# Fitting an antibody to an archaeal ArsR regulator

A methionine on a helix lay at the centre of this site, its flexible, nonpolar side chain surrounded by loops from both antibody chains. It belonged to the target, an ArsR family transcriptional regulator from Archaea, possibly represented here by a single domain.

Target sequence: MKTLSDEEAEKFIMNILREKGKMKTGDVEKEMEKLGAKCPDESVRFLSMLRMKNKIKGKLSVEDKGWMWWI

Starting antibody Fv: VH: QVQLQESGPGLVKPSQTLSLSCTVSGGSISNGIYFWSWIRQYPGKGLEWIGYIDFGAYTYYNPSLKSRITISQHTSENQFSLKLNSVTVADTAVYYCARVGGDADDDEITIIWGQGTMVTVSS VL: QSVLTQPPSASGSPGQSVTISCTGTSSGIDKDASFSWYQHHPGKAPKLIISENSKRPSGVPDRFSGSKSGNTASLTVSGLQAEDEAEYYCSSFDSSDILVFGGGTKLTVL

Backbone model:
């Protein structure tokens, strides 16, 4: 399991969302684990920064019981 | 409706510390995934980002100012603050607090600005 | 900061179109950067009018439009009206996650 740099974490997240589509925070973490990688901090920190930069969308969903993320 | 209001002195002497507070109403500073920011506008023109503190209290500072800034959360008062040490006349500006980040109801990433407060650094 | 460069002024007559440019340095701005535009009337808080290069937030008239080509963002105000007289700022994030602003353009309606 490789701990990614901040820049690598953002790139991995972008690739996961591009390939797999909309998912929960925990699903992003699972996809990262499948690739043998982990964020250097909580994954939501990187997801929220990507959202602020308008690279992804994010929504808190009561129906899905958490934050959903997509491009 | 979230609103932000700056408070602090309008006049600060050179070499002193500028201290400003931002009070948030209509929403909680600790709810959501927002970045709580300080931005200033120089006389005439020019906006400069100072820094922000995120929902998890992680801070991000403008490198040109980093050695002089502290941004803090005060969640029990629903406030966040700016301290800028060792001010000079070059720090004279209108200071805005702001919330960066959009609601989840669509793809709008917006800045919600406070009204701004003028700070003059003068002897 | 000169990472984003705007003309200091622009002008047009009522009903005309005006385009304001915002150019980032190739070393200071990510090629994939998203640009925003703010309208600022003196004494009021700045107002977001364009996000994500071309998206209008709810309540912004469709006579405001934005585009991006390379490191240059453009704001076009068509059907110019007196209330459009304001300062306009572009904004983006650089490669170090720093929020940056252009120097602003004062738009005068003649």
């Amino acid at each position: 399991m490789k701990t990614l740099s901040d820049e690598e974490a953002e790139k991995f997240i972008m690739n996961i969302l591009r390939e797999k589509g909309k998912m929960k925070t925990g699903d992003v973490e699972k996809e990262m684990e499948k690739l043998g990688a982990k964020c250097p901090d909580e994954s939501v920190r990187f997801l929220s920064m990507l959202r602020m930069k308008n690279k992804i969308k994010g929504k808190l969903s009561v129906e899905d019981k958490g934050w959903m993320w997509w491009i | 409706q979230v609103q932000l209001q700056e408070s602090g002195p309008g006049l600060v002497k050179p070499s002193q510390t500028l201290s400003l507070s931002c009070t948030v109403s209509g929403g909680s500073i600790s709810n959501g995934i927002y970045f709580w920011s300080w931005i200033r506008q120089y006389p005439g023109k020019g906006l400069e980002w100072i820094g922000y503190i995120d929902f998890g209290a992680y801070t991000y500072y403008n490198p040109s100012l980093k050695s002089r800034i502290t941004i803090s959360q005060h969640t029990s008062e629903n406030q966040f603050s700016l301290k800028l040490n060792s001010v000079t006349v070059a720090d004279t500006a209108v200071y805005y607090c702001a919330r960066v980040g959009g609601d989840a109801d669509d793809d709008e990433i917006t800045i919600i600005w406070g009204q701004g407060t003028m700070v003059t650094v003068s002897s | 900061q000169s990472v984003l460069t705007q003309p200091p002024s622009a002008s047009g007559s009522p009903g005309q179109s005006v385009t304001i440019s915002c150019t980032g340095t190739s070393s200071g701005i990510d090629k994939d950067a998203s640009f925003s535009w703010y309208q600022h009337h003196p004494g009021k808080a700045p107002k977001l009018i364009i996000s994500e290069n071309s998206k209008r937030p709810s309540g912004v008239p469709d006579r405001f439009s934005g585009s991006k080509s390379g490191n240059t963002a453009s704001l076009t105000v068509s059907g110019l009206q007196a209330e459009d007289e304001a300062e306009y700022y572009c904004s983006s994030f650089d490669s170090s996650d720093i929020l940056v602003f252009g120097g602003g353009t004062k738009l005068t309606v003649l």

Binder residues carry the label HC (heavy chain) or LC (light chain), and numbering is sequential along each chain. All structures and binding outcomes came from computation, and none was measured in an experiment. Each mutant was made from, and compared with, the best design so far, called the reference.

## The helix face beneath CDR-H2 and CDR-L3

The first mutant, HC Phe55Met with LC Asp97Leu, ranked worse than the starting design. In CDR-H2, the phenylalanine had rested on target Val44 and Ser48, while the CDR-L3 aspartate had formed a salt bridge with target Lys53. A ring and a charge were removed together, but the mutant could not be placed reliably, so its contacts were unknown.

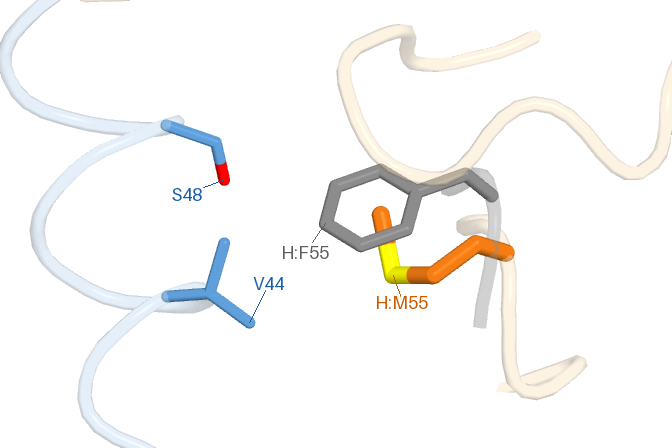
HC Phe55Met is overlaid on the earlier pose, with the old side chain gray, the new one orange, and target Val44 and Ser48 blue. Each close-up shows one of several predicted models, with close polar atoms joined by dashes; the discussion ignores those that don't recur across predictions.

HC Phe55Leu with LC Phe93Arg was predicted to bind far more weakly. The LC ring had covered target Met52 and Lys53. No dependable pose emerged, though arginine would plausibly be a poor neighbour for a nonpolar methionine and a positive lysine.

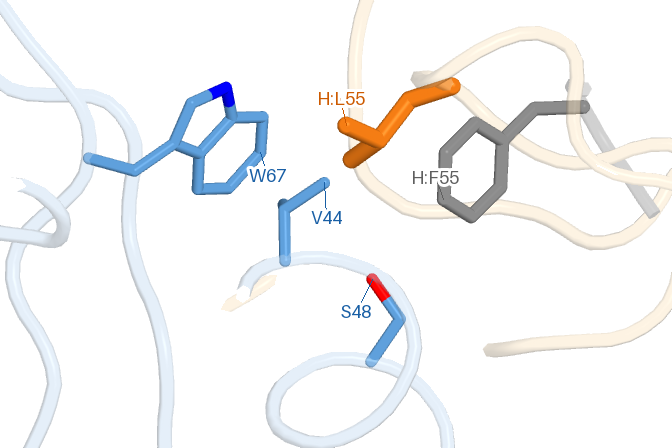
HC Phe55Leu is shown with target Val44, Ser48 and Trp67.

Pairing HC Asp54Ser with LC Phe93Leu gave a worse ranking. The aspartate had only grazed target Arg45, and leucine kept LC position 93 nonpolar while giving up its broad ring. That ring may have mattered, but the modelled complex was too uncertain to tell.

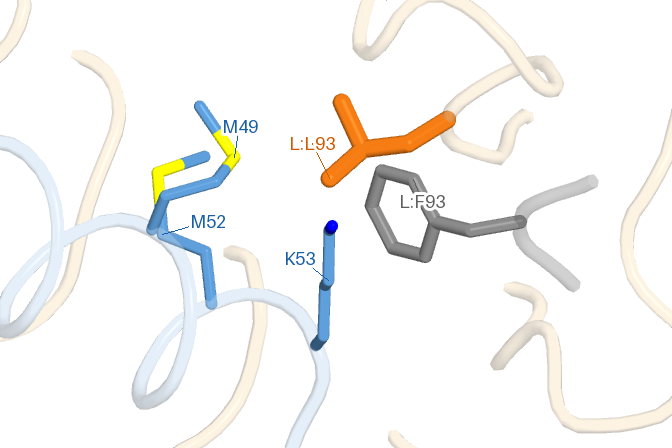
LC Phe93Leu is shown with target Met49, Met52 and Lys53.

LC Glu52Thr with LC Asp97Asn ranked about the same, and the reference was retained. In CDR-L2, threonine still touched target Asn54 but lacked glutamate's salt bridge to target Lys57. Asparagine replaced both the attraction to target Lys53 and the like-charge approach to target Glu10 with hydrogen bonds, so gains and losses may have cancelled.

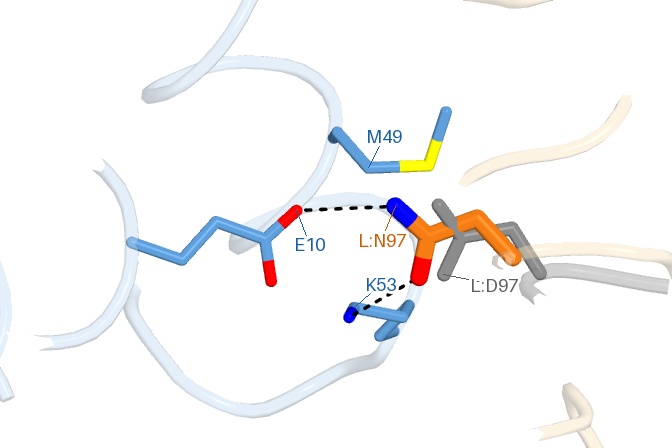
LC Asp97Asn appears beside target Glu10, Met49 and Lys53.

HC Asp54Met with HC Ala57Arg was predicted to bind far more tightly. Methionine settled against target Ser48, whereas aspartate had scarcely reached the target. Arginine formed a salt bridge with target Glu42 from a position that had made no stable contact, and neighbouring HC Tyr58 gained a hydrogen bond to the same glutamate. These additions apparently outweighed some lost packing elsewhere on target Ser48 and Met52. Both mutations entered the reference, their separate contributions unknown.

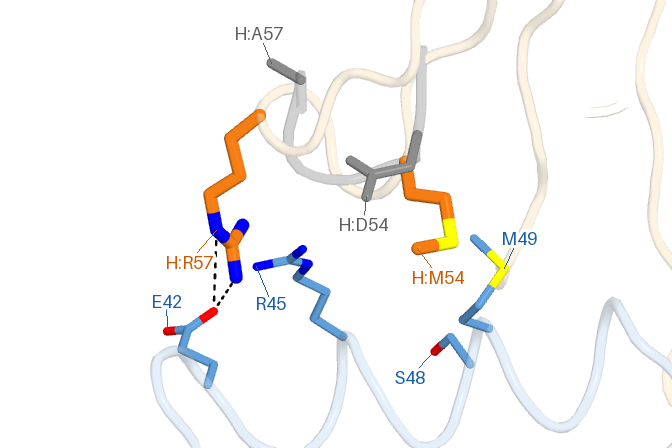
HC Asp54Met and Ala57Arg are shown with target Glu42, Arg45, Ser48 and Met49.

## CDR-H1 and the target's tryptophans

HC Ile33Ser with LC Leu99Gln ranked far worse than this new reference. The isoleucine had nestled against target Ser48, Trp67 and Trp69, a largely aromatic patch suited to a branched hydrocarbon. The leucine had made no lasting target contact, and the mutant gave no trustworthy pose for comparison.

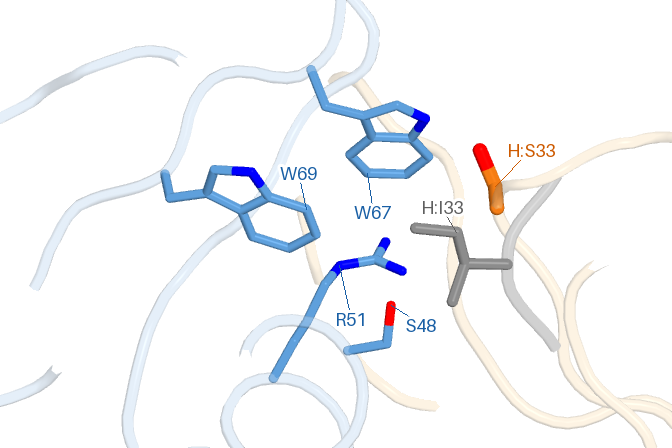
HC Ile33Ser is shown with target Ser48, Arg51, Trp67 and Trp69.

Combined with HC Phe55Leu, HC Ile33Ser ranked worse. Serine made a backbone hydrogen bond with target Arg51 but left both tryptophans, while leucine kept target Val44 and lost Ser48. The new polar contact seemed a poor exchange for nonpolar packing.

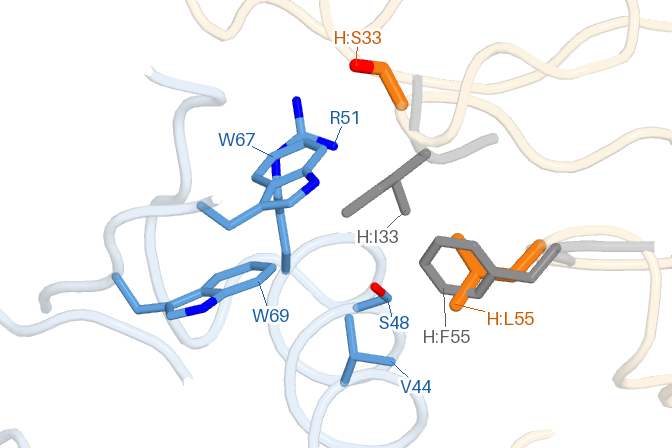
HC Ile33Ser and Phe55Leu appear with target Val44, Ser48, Arg51, Trp67 and Trp69.

For HC Ile33Ser with LC Ser34Thr, the prediction was much weaker binding. Threonine preserved the CDR-L1 hydrogen bond to target Asn54. HC Ser33 reached target Arg51 and Trp67 but not Ser48 or Trp69, making it the likelier cause, although the salt bridge from LC Asp30 to target Lys55 also disappeared.

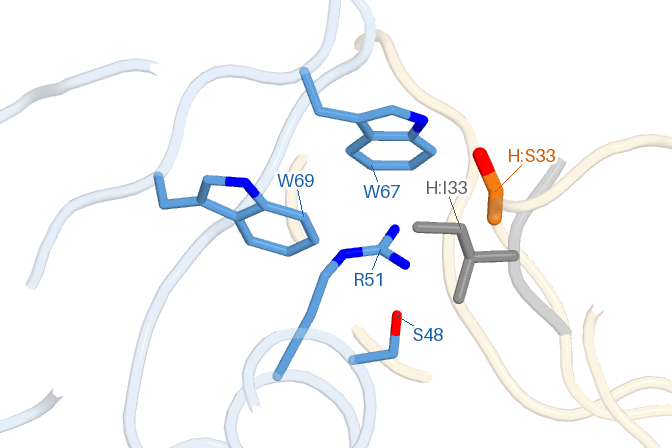
Target Ser48, Arg51, Trp67 and Trp69 are drawn around HC Ile33Ser.

## CDR-H3 and the neighbouring loops

HC Ile109Thr with LC Glu52His ranked far worse. The CDR-H3 isoleucine had brushed target Arg51, Met52 and Asn54, and the smaller, more polar threonine held none of them. Histidine stayed against target Asn54 and added a hydrogen bond. These local changes hardly explained so large a drop, though HC Tyr58 and Tyr60 also lost contacts along the helix.

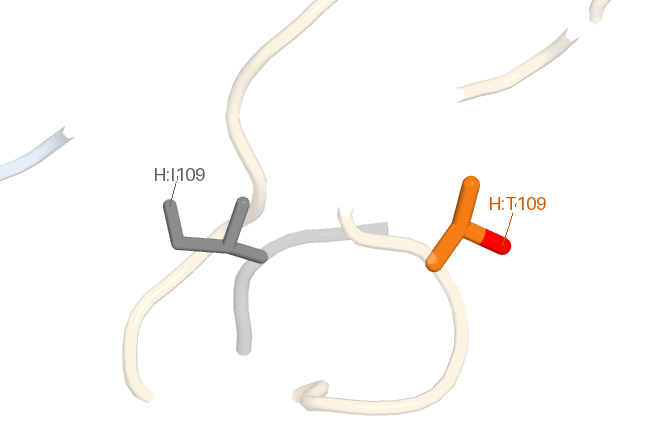
HC Ile109Thr is shown with the old binder overlaid on the new pose and no target residue near enough to draw.

HC Tyr60Arg with HC Asp103Pro was expected to bind far more weakly. Tyrosine had offered a hydrogen bond to target Arg45 and packing to target Met49. Arginine lost both and put a positive charge near that of target Arg45, a probable repulsion. Proline, like the aspartate before it, only skimmed target Arg51, but may have constrained CDR-H3.

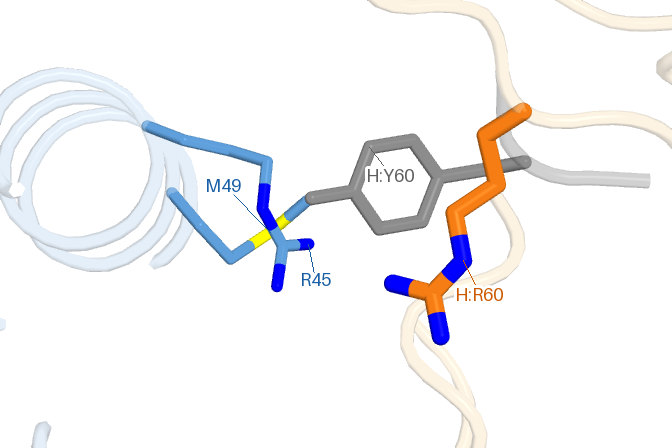
HC Tyr60Arg appears beside target Arg45 and Met49.

The mutant carrying HC Phe55Glu and HC Gly101Arg ranked far worse. Charges replaced a ring lying on target Val44 and Ser48 and a glycine just within reach of target Met52. Burying charge against such uncharged surfaces is usually costly, but without a reliable pose this remained conjecture.

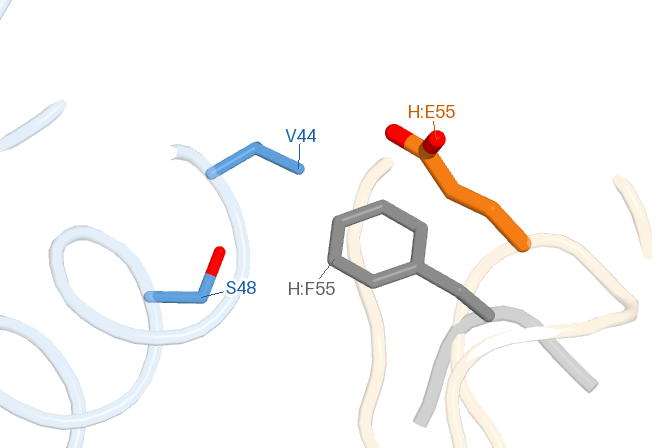
HC Phe55Glu is shown with target Val44 and Ser48.

The mutant carrying HC Val100Leu and HC Gly102Asn ranked better and became the reference. Leucine maintained valine's contact with target Met52. Glycine had offered only a backbone hydrogen bond to target Arg51, whereas asparagine lay against that residue and hydrogen-bonded both to it and to the backbone of target Gly58. Nearby, HC Ala104 gained packing and a backbone-to-backbone hydrogen bond with target Leu60, suggesting that the pair helped CDR-H3 engage the target's strand.

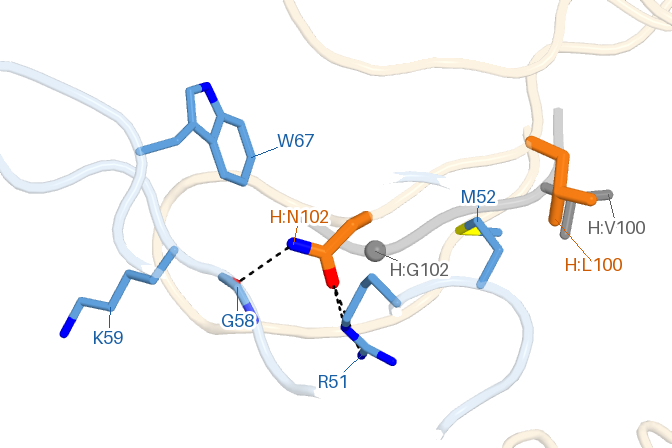
HC Gly102Asn and Val100Leu appear with target Arg51, Met52, Gly58, Lys59 and Trp67.

HC Arg57Lys with HC Leu100Phe was predicted to bind much more weakly. Lysine kept the positive charge yet lost the salt bridge to target Glu42, perhaps for want of arginine's reach and forked tip. Phenylalanine still met target Met52, but other CDR-H3 contacts with target Arg51 and Gly58 vanished, so its bulk may have disturbed the loop.

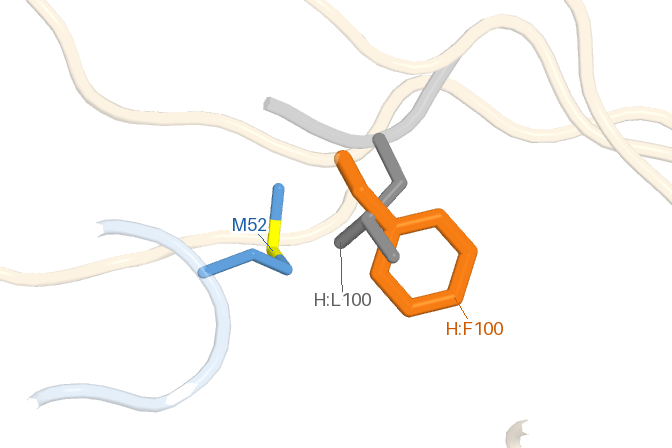
HC Leu100Phe is shown with target Met52.

## Along the helix, from target Val44 to Lys53

HC Tyr58Lys with LC Asp97Tyr ranked far worse. The HC tyrosine had leaned on target Asp41 and Arg45 and hydrogen-bonded to target Glu42, while the aspartate had paired with target Lys53. Contacts at both ends of the helix were therefore at risk, although no credible pose showed what replaced them.

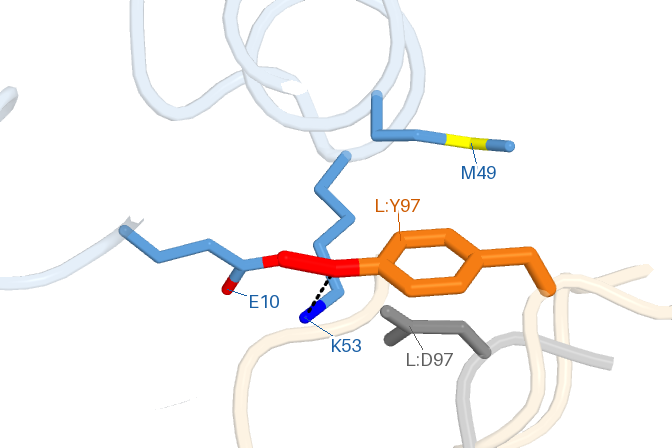
LC Asp97Tyr appears beside target Glu10, Met49 and Lys53.

HC Tyr34Ala with HC Phe55Leu was predicted to bind more tightly, and both mutations were carried forward. The tyrosine had lacked a stable target contact, and alanine only brushed target Met52; leucine took over the ring's contact with target Val44. Around them, HC Ile33 gained packing on target Arg51 and Met52, and HC Met54 on target Ser48, while CDR-H3 gave up some contacts with target Arg51. Removing the tyrosine may have let CDR-H1 settle closer, but neither mutation was tested alone.

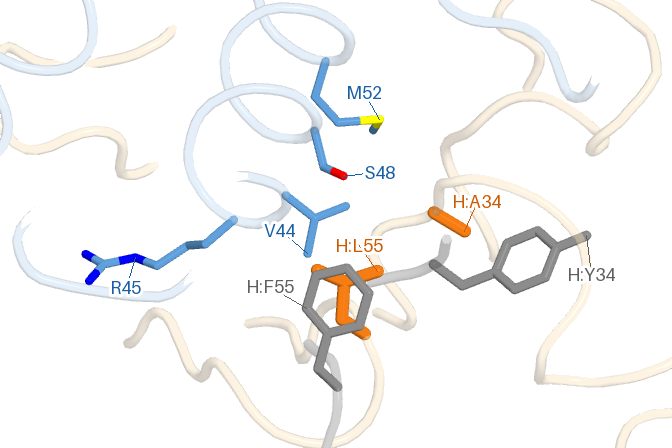
HC Phe55Leu and Tyr34Ala are shown with target Val44, Arg45, Ser48 and Met52.

Against that reference, HC Ile33Ser with LC Asp97Gly ranked far worse. Isoleucine had spanned target Ser48, Arg51, Met52, Trp67 and Trp69, of which serine retained only Trp67. Glycine lost the salt bridge to target Lys53 and most of the packing there and on target Met49, so either change could have contributed.

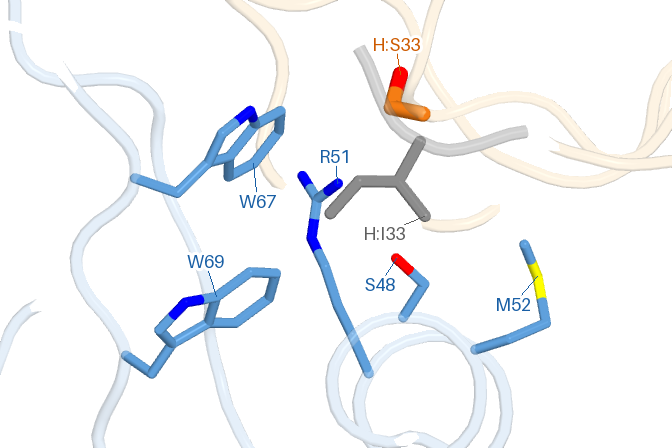
HC Ile33Ser appears with target Ser48, Arg51, Met52, Trp67 and Trp69.

HC Ile33Ser with LC Ser95Ala was also predicted to bind far more weakly. Neither residue at LC position 95 held a steady target contact, whereas HC Ser33 again kept only target Trp67. This pointed to the missing isoleucine, though CDR-H3 hydrogen bonds shifted as well.

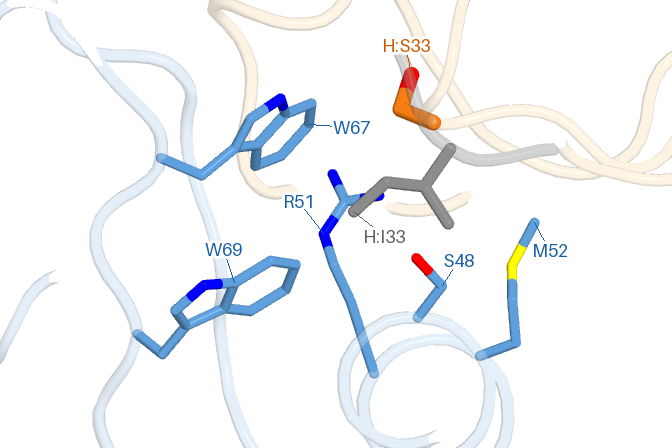
Target Ser48, Arg51, Met52, Trp67 and Trp69 are drawn around HC Ile33Ser.

## The whole interface

The best design carried HC Tyr34Ala, Asp54Met, Phe55Leu, Ala57Arg, Val100Leu and Gly102Asn, with the LC unchanged. It ranked far better than the start, and its interface was predicted with confidence.

Final sequence: VH: QVQLQESGPGLVKPSQTLSLSCTVSGGSISNGIAFWSWIRQYPGKGLEWIGYIMLGRYTYYNPSLKSRITISQHTSENQFSLKLNSVTVADTAVYYCARLGNDADDDEITIIWGQGTMVTVSS VL: QSVLTQPPSASGSPGQSVTISCTGTSSGIDKDASFSWYQHHPGKAPKLIISENSKRPSGVPDRFSGSKSGNTASLTVSGLQAEDEAEYYCSSFDSSDILVFGGGTKLTVL

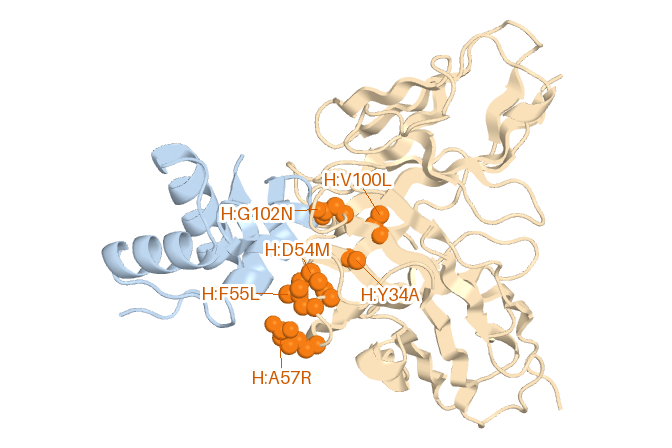
The final complex is shown with the target pale blue, the binder pale orange, and side chains that differ from the start as orange spheres.

Because mutations came in pairs, preferences at single positions remained inferences. The predictions favored a nonpolar centre: HC Ile33 against the target's tryptophans, HC Met54 along the helix, and HC Phe35, HC Leu100 and LC Phe93 around target Met52. Either leucine or phenylalanine at HC position 55 could cover target Val44, and a small residue sufficed at HC position 34.

Around that centre, they favored matched polar partners: HC Arg57 and Tyr58 at target Glu42, and HC Asn102 and Ala104 along the backbone of target Gly58 and Leu60. LC Asp97, Asp30 and Glu52 faced target Lys53, Lys55 and Lys57, respectively, although neutral polar residues at LC positions 52 and 97 were tolerated together.

The predictions disfavored designs that shrank HC Ile33 to serine, put charges against target Val44 or Met52, or set arginine beside target Arg45. Even a seemingly conservative pair, lysine at HC position 57 with phenylalanine at HC position 100, ranked far worse, suggesting that reach and shape mattered alongside chemical class.